# Redesigning a minibinder against the UspA domain protein from Ignicoccus

Target, UspA domain protein: MKKALVAVDGSEYSKYAVEYVSDLLNKDSWEVVVLHVIPSMEEFGIESVAPPSLVAQLLEELKENAKKIVEESAKVFQDKGFKVSTLIKEGHVGKTIVETAKELDADLIALGTRGLSGIKAIILGSVARYVANHAHCPVLVVRKKGA

Starting binder, the first parent: MPEYLKKAAFKAISSFARSFEPKVIDYDEENGIIAVSVIDGETELIFIFKESNLNAYLDLKER

Backbone model:
């Protein structure tokens, strides 16, 4: 049984990729792990300019949203009969994706991304570049053509 | 780009694509990265391979 790590962010482009991947992979050959990474609050410097109680409240809201994101994406695969699990992690997005894929011994990393700017950022930006440079397995980006 | 890399990358993705018109869209020789695009209707699939992991890519020939 091969394992696919599907990284999602809750965007319409992420949902598009989830739907396509669920039709692309054979449920009898693949199990799926759906991952959402909450970007580290330290990366944005928000903790240095906001009260601790506000930072804590924001983090709780991000965790609640992350739960909805992974559950919605997992349901797409579950409804098609895949063996599915979900993960929510915090950290640097690209690094966390690569580390999680290695921990799981994933055979594929699948990424959803937004349109022109989002897709180009993943292909040419820090997340896609980091994942491609450090992943032990192939990386698949799914997008609507011309977007 | 070396032809053996192109052939290996195309072989690795052939079981996923409904279209057999794959295209290399990026080759980053410094980092050993090859990106291959396959079009399926209105969907673009971009497979990104690290050159050093070619054998792992070939094991994905079945989906």
């Amino acid at each position: 049984m091969k394992k696919a790590l599907v990284a999602v962010d809750g965007s319409e482009y992420s949902k598009y990729a989830v739907e396509y991947v669920s039709d692309l992979l054979n449920k009898d050959s693949w199990e799926v792990v759906v991952l959402h990474v909450i970007p580290s609050m330290e990366e944005f410097g928000i903790e240095s300019v906001a009260p601790p109680s506000l930072v804590a409240q924001l983090l709780e809201e991000l965790k609640e949203n992350a739960k909805k994101i992974v559950e919605e994406s997992a349901k797409v695969f579950q409804d098609k009969g895949f063996k599915v699990s979900t993960l929510i992690k915090e950290g640097h997005v690209g690094k966390t994706i690569v580390e999680t894929a290695k921990e799981l011994d994933a055979d594929l990393i699948a990424l959803g991304t937004r349109g022109l700017s989002g897709i180009k950022a993943i292909i040419l930006g820090s997340v896609a570049r980091y994942v491609a440079n450090h992943a032990h397995c192939p990386v698949l980006v799914v997008r609507k053509k011309g977007a | 780009m070396p032809e053996y890399l192109k052939k290996a990358a195309f072989k690795a993705i052939s079981s996923f694509a409904r279209s057999f018109e794959p295209k290399v869209i990026d080759y980053d020789e410094e980092n050993g990265i090859i990106a291959v695009s396959v079009i399926d209707g209105e969907t673009e699939l971009i497979f990104i391979f690290k050159e050093s992991n070619l054998n792992a890519y070939l094991d994905l020939k079945e989906r």

Everything said here about structure or binding is computed; nobody has measured these effects in a laboratory.

## Y4F + F16K

Both mutations fall in the binder's first helix. Tyr4 has no lasting contact with the target, while Phe16 lies against the target's Leu24, Leu25 and Trp30. The mutant ranks lower than the parent, so neither change is kept. Lys16 now only grazes the target's Asp23, and binder Ser14 comes to rest on Leu24. Binder Asp26 also loses its salt bridge with target Arg129. A likely reason is that a charged lysine is a poor substitute for an aromatic ring beside greasy leucines.

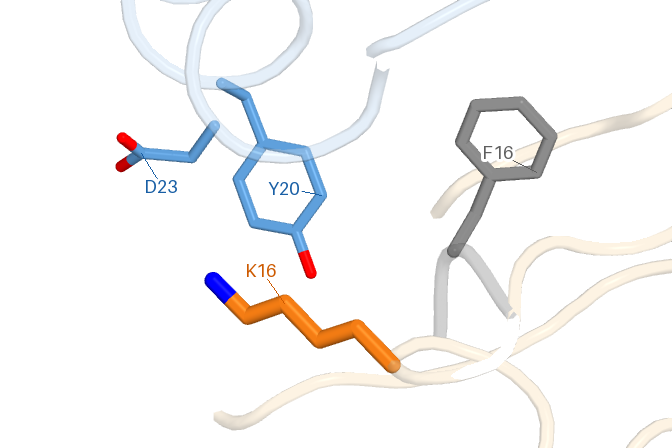
Close-up of F16K with the old binder laid onto the new pose, showing target residues Tyr20 and Asp23 in blue, the old side chain in gray and the new one in orange. The close-ups each come from a single predicted structure, whose polar contacts are dashed; the text counts only contacts that most of the models share.

## D28S + D40S + E44D + F47P

In the parent, binder Asp28 on strand 1 forms a salt bridge with target Arg129. Asp40 on strand 2 hydrogen-bonds to Tyr20. On strand 3, Glu44 pairs with Arg143 through both backbone and charge, and Phe47 covers Leu140. The mutant is expected to be a far weaker binder, and the parent stands. The model no longer settles on a dependable placement, so no new contacts can be read from it. Proline, which cannot donate a backbone hydrogen bond and suits strands poorly, may be part of the trouble, but four changes came together.

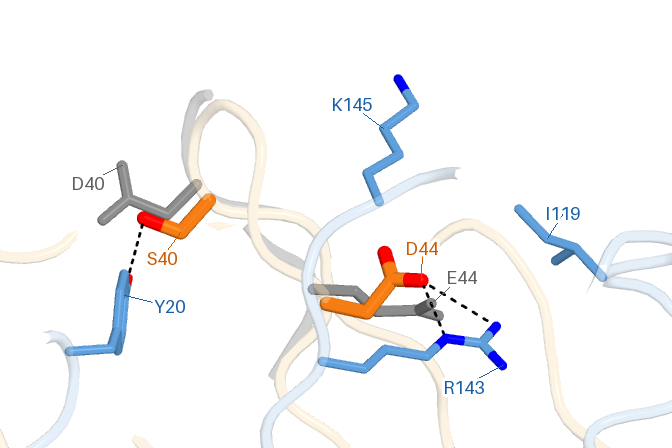
Close-up of E44D and D40S, with target residues Tyr20, Ile119, Arg143 and Lys145.

## E21N + E42D

Glu21 sits in a loop away from the target. Glu42, in the loop before strand 3, pairs backbone to backbone with target Lys145. Predicted affinity increases greatly, and both mutations pass into the new parent. Asp42 keeps the same backbone pairing, but the whole binder shifts. Asn53 now rests on Cys137 and Pro138, and Ala56 also meets Pro138. In exchange, Asn53 gives up its hydrogen bond to the backbone of Ala135, and binder Asp26 and Asp28 lose their salt bridges with Arg129. The new contacts near Pro138 may contribute, though nothing shows which mutation matters more.

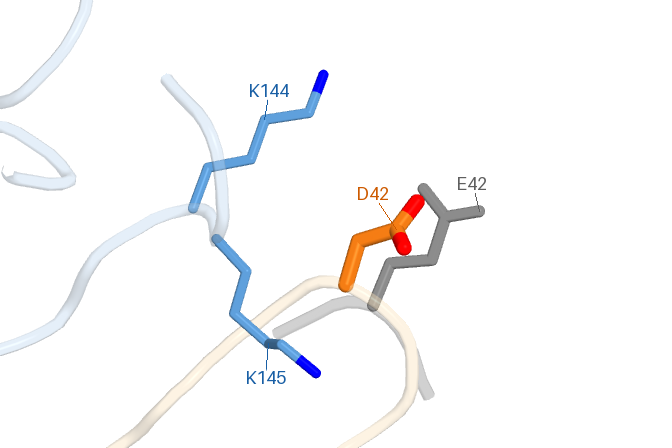
Close-up of E42D, with target residues Lys144 and Lys145.

## I46Q + I48V

Both residues lie on strand 3 and pair through their backbones with the target, Ile46 with Val141 and Ile48 with Val139. The Ile48 side chain also covers Ala132. This mutant ranks far lower and is dropped. Both backbone pairings survive, and Val48 even adds a contact with Leu124. Elsewhere, Phe49 and Asn53 come away from Pro138, while Tyr57 moves onto it and Cys137. Polar glutamine may be unwelcome in a largely greasy stretch, but the pair cannot be separated.

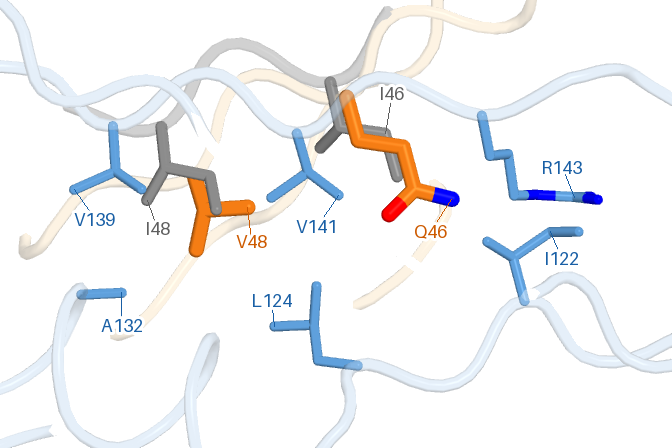
Close-up of I46Q and I48V, with target residues Ile122, Leu124, Ala132, Val139, Val141 and Arg143.

## F16Y + A35K + V38A + I39T

Phe16 touches target Leu24 in the current parent, and Ile39 on strand 2 lies over Lys145. Ala35 and Val38, also on strand 2, make no lasting contact. A predicted gain follows, and all four mutations are carried forward. Tyr16 reaches both Leu24 and Leu25. Nearby, binder Arg18 now forms a salt bridge with target Asp23, hydrogen-bonds to its backbone and rests on Leu24. Thr39 lets go of Lys145, and Lys50 loses its hydrogen bond to the backbone of Asn133. The new pairing of opposite charges at Arg18 is a plausible contributor, but the four mutations were not tested apart.

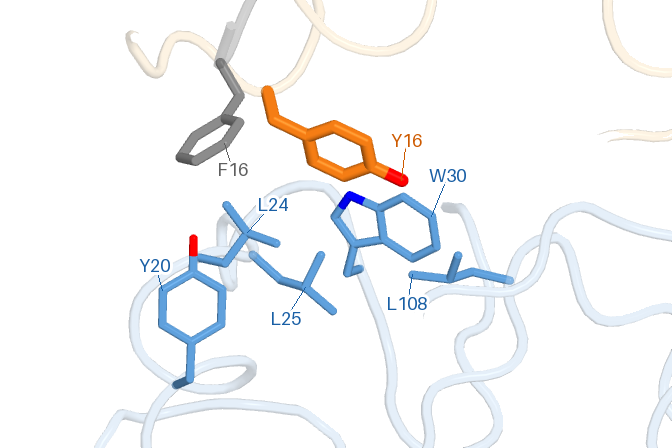
Close-up of F16Y, with target residues Tyr20, Leu24, Leu25, Trp30 and Leu108.

## L45S + K50L

Leu45, on strand 3, covers target Tyr20, Leu140 and Val142. Lys50, at the far end of that strand, hydrogen-bonds to the backbone of Ala135. Predicted affinity decreases sharply, and the parent is retained. Ser45 hydrogen-bonds to Tyr20 but no longer reaches Leu140 or Val142, while Leu50 makes only marginal contact. Binder Tyr16 also swaps Leu24 and Leu25 for Trp30 and Leu108, and Arg18 loses its salt bridge. Serine is probably too small and polar to replace leucine here.

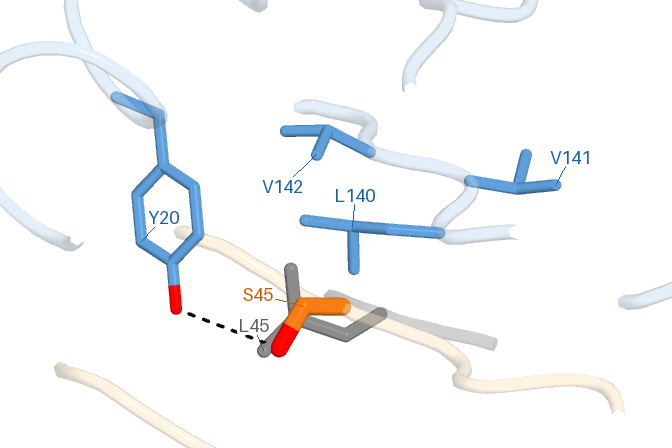
Close-up of L45S, with target residues Tyr20, Leu140, Val141 and Val142.

## Y16K + I33Q

Tyr16 rests on target Leu24 and Leu25, and Ile33 on strand 2 sits against Asn133. The mutant is expected to be a weaker binder, and neither mutation is kept. Lys16 finds no lasting partner. Gln33, by contrast, hydrogen-bonds to Asn133 and to the backbone of Ala132. Those additions evidently do not make up for the rest, and the lost aromatic contact with the leucines is the likelier cause.

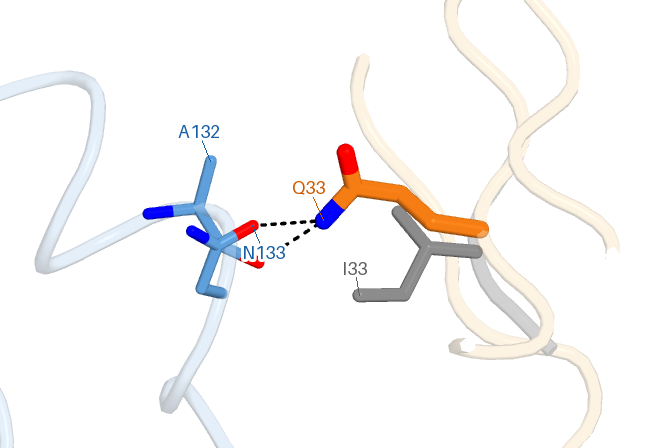
Close-up of I33Q, with target residues Ala132 and Asn133.

## S37R + E44D + K50D + N53E

Ser37 on strand 2 just brushes Ile122. Glu44 pairs with Arg143 and also covers Lys145, while Lys50 hydrogen-bonds to the backbone of Ala135. In helix 2, Asn53 does the same with His136 and rests on Cys137 and Pro138. The mutant ranks far below the parent, which stays. Asp44 preserves its predecessor's contacts, so they do not account for the loss. Asp50 touches nothing, Glu53 leaves Pro138 and bonds to the backbone of Cys137, and Arg37 covers Ile122 but comes close to Arg143. That crowding of like charges may hurt.

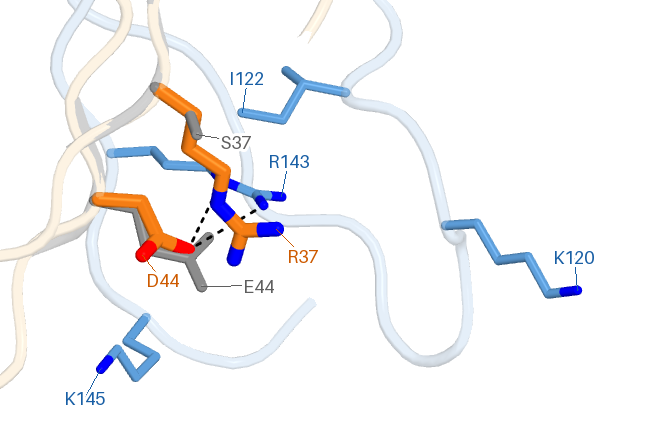
Close-up of E44D and S37R, with target residues Lys120, Ile122, Arg143 and Lys145.

## F20I + L45F

The binder's Phe20, in a loop, lightly touches target Tyr20 and Leu24. Leu45 covers Tyr20, Leu140 and Val142. A large predicted loss results, and the parent is unchanged. Phe45 meets the same three residues as leucine did, whereas Ile20 meets none. Tyr16 drifts from Leu24 and Leu25 to Leu108, and Arg18 loses its salt bridge with Asp23. Perhaps the bulkier ring at position 45 disturbs its surroundings.

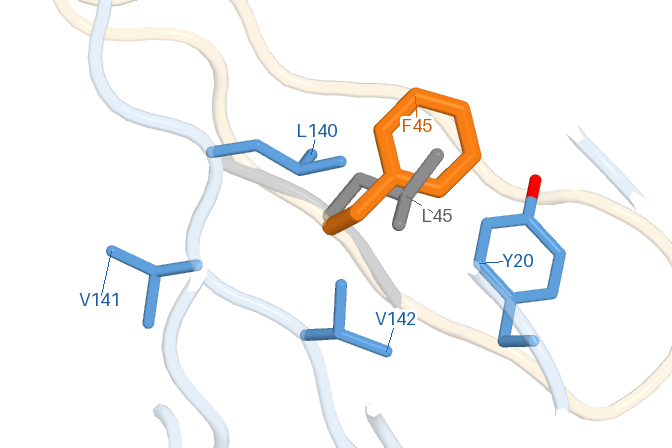
Close-up of L45F, with target residues Tyr20, Leu140, Val141 and Val142.

## F20K + D42E

This mutant again replaces the lightly placed Phe20, and it returns position 42, whose backbone pairs with Lys145, to glutamate. It ranks lower, and Phe20 and Asp42 remain. Glu42 keeps the backbone pairing, but Lys20 has no lasting contact. Arg18 loses its hydrogen bond to the backbone of Asp23 and its contact with Leu24. Losing the aromatic ring may matter, but the contacts at position 42 explain nothing.

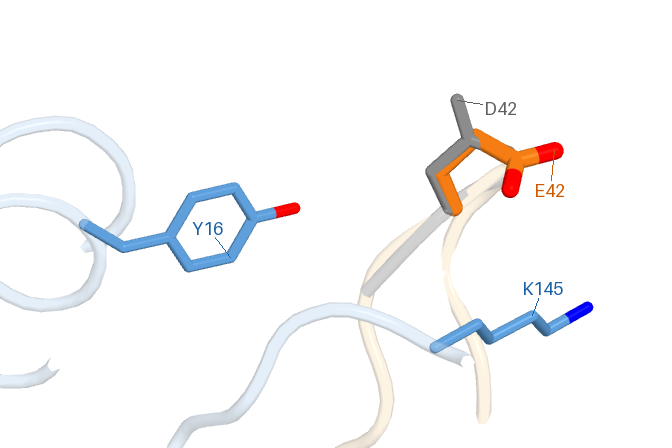
Close-up of D42E, with target residues Tyr16 and Lys145.

## I25V + F49V

Ile25, on strand 1, lightly touches target Ile122, and Phe49 near the end of strand 3 covers Pro138. Predicted affinity decreases, and the parent holds. Both valines still reach their predecessors' partners, Val25 more firmly. Tyr16, however, leaves Leu25 for Trp30 and Leu108, and Arg18 again loses its backbone bond to Asp23 and its contact with Leu24. Valine's smaller size may leave Pro138 less well covered.

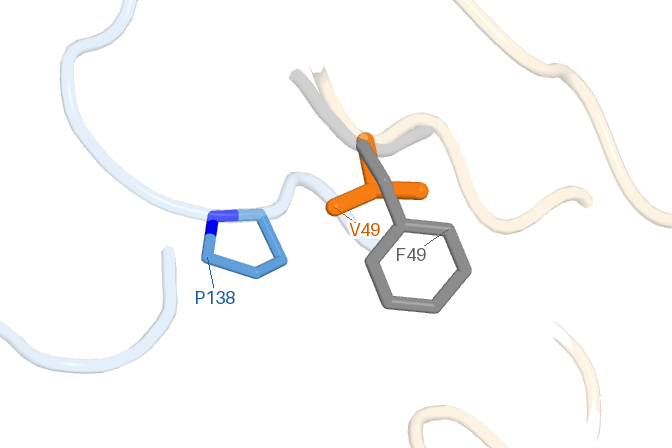
Close-up of F49V, with target residue Pro138.

## I25L + F49Q

The same two positions change, with the same starting contacts: Ile25 near Ile122, Phe49 on Pro138. This time the mutant is expected to be a much weaker binder, and it is set aside. Neither Leu25 nor Gln49 holds a lasting contact, and Asn53 also loses Pro138. A polar glutamine is probably a poor partner for proline, although I25L may share the blame.

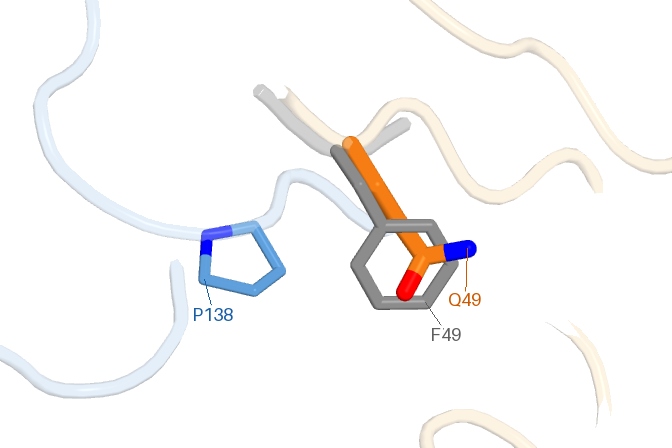
Close-up of F49Q, with target residue Pro138.

## S37A + D42R + E44I + I46G

Ser37 brushes Ile122, Asp42 pairs with the backbone of Lys145, and Glu44 forms its salt bridge with Arg143. Ile46 covers Ile122 and pairs with the backbone of Val141. The mutant ranks far lower, and none of the four changes survives. All three strand pairings persist. Ile44 turns to Leu116, Gly118 and Lys145, so the salt bridge is gone, and Gly46 has no side chain to cover Ile122. Arg18 also releases Asp23 and Leu24. The missing charge pair is one probable cause among several.

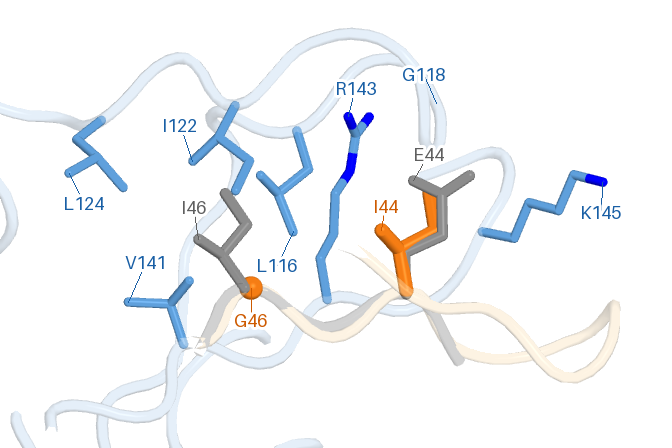
Close-up of E44I and I46G, with target residues Leu116, Gly118, Ile122, Leu124, Val141, Arg143 and Lys145.

## R18G + F20K

Arg18, in the loop after helix 1, forms a salt bridge with target Asp23, hydrogen-bonds to its backbone and rests on Leu24. Phe20 lightly touches Tyr20 and Leu24. A large predicted loss follows, and the parent keeps both residues. Neither replacement makes a lasting contact, and Tyr16 comes away from Leu25. Glycine has no side chain with which to answer the charge of Asp23, which probably accounts for some of the drop.

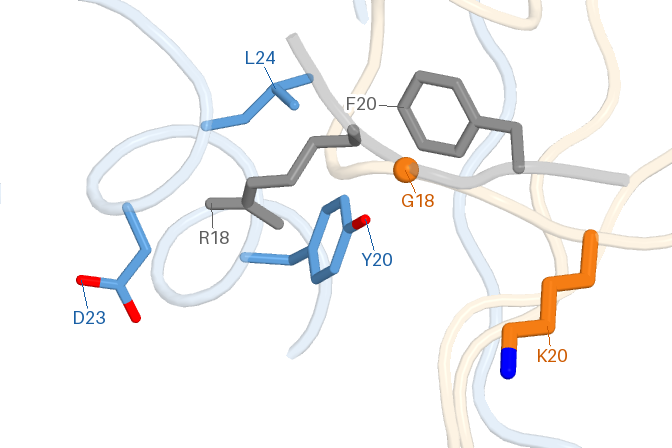
Close-up of R18G and F20K, with target residues Tyr20, Asp23 and Leu24.

## K35F + D42E

Lys35 on strand 2 has no lasting contact, and Asp42 pairs with the backbone of Lys145. Predicted affinity falls steeply, so the parent remains. Phe35 gains a contact with Leu124, and Glu42 retains its backbone pairing. Tyr57 also moves onto Cys137 and Pro138. Against this, Arg18 loses every contact with Asp23 and Leu24. That lost charge pair may outweigh the added greasy contact.

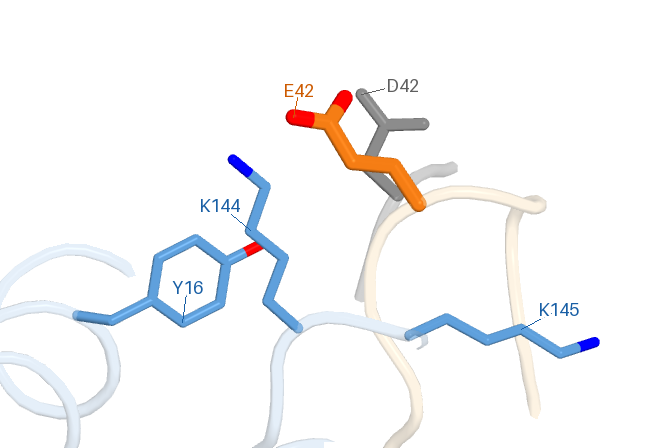
Close-up of D42E, with target residues Tyr16, Lys144 and Lys145.

## A56P + E62D

Ala56 lies in helix 2 and Glu62 in the tail of the binder. Neither has a lasting contact with the target. The mutant ranks higher, and both mutations join the parent. Pro56 and Asp62 do not touch the target either, so the contacts offer no explanation for the gain.

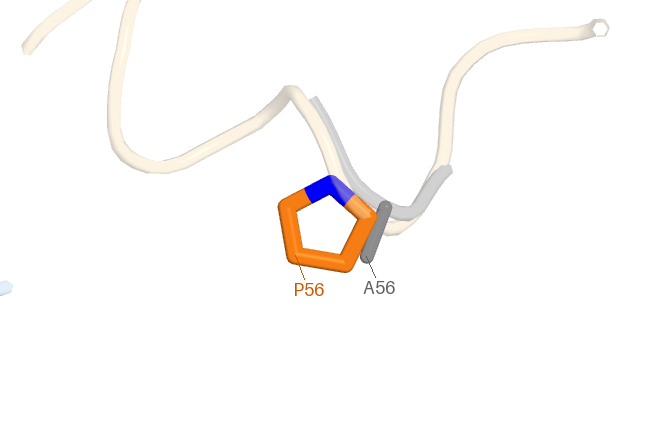
Close-up of A56P, with no target residue close enough to be drawn.

## The final design

The best design is this last parent, which carries F16Y, E21N, A35K, V38A, I39T, E42D, A56P and E62D. It is predicted to bind far more strongly than the starting binder.

Final binder: MPEYLKKAAFKAISSYARSFNPKVIDYDEENGIIKVSATDGDTELIFIFKESNLNPYLDLKDR

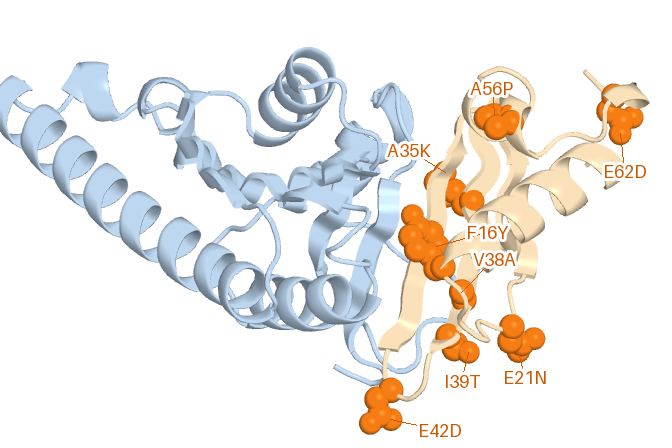
The whole final complex, with the target in pale blue, the binder in pale orange and the side chains that differ from the start as orange spheres.

## What this target wants from a binder

The predictions favor a binder whose third strand pairs with the target's edge from Val139 to Lys145. Along it, Leu45 covers Tyr20, Leu140 and Val142. Serine and phenylalanine there both came with large losses, which points to a greasy side chain of about leucine's size. Ile46 and Ile48 also look best left greasy, and backbone pairing alone does not rescue their replacements. At position 49, an aromatic ring over Pro138 is favored: valine accompanied a loss, and glutamine a larger one.

Charge matters at the edges. Glu44 faces Arg143, and both aspartate and isoleucine there belonged to much weaker mutants, although aspartate could keep the salt bridge. Arg18 suits the surface around Asp23 and Leu24. In the final model it holds the backbone of Asp23 and touches Leu24, without a clear salt bridge. Lys50 and Asn53 are best kept for their hydrogen bonds to the target's backbone near Ala135 and His136.

At position 16, an aromatic residue beside Leu24 and Leu25 is favored, as lysine came with a loss both times. Aspartate at position 42 is favored over glutamate, for reasons the contacts do not reveal.

The changes to avoid are polar or undersized residues on the greasy part of strand 3, proline within it, and extra positive charge near Arg143. Nearly all of these lessons come from mutations made together, so each is a preference to test one residue at a time.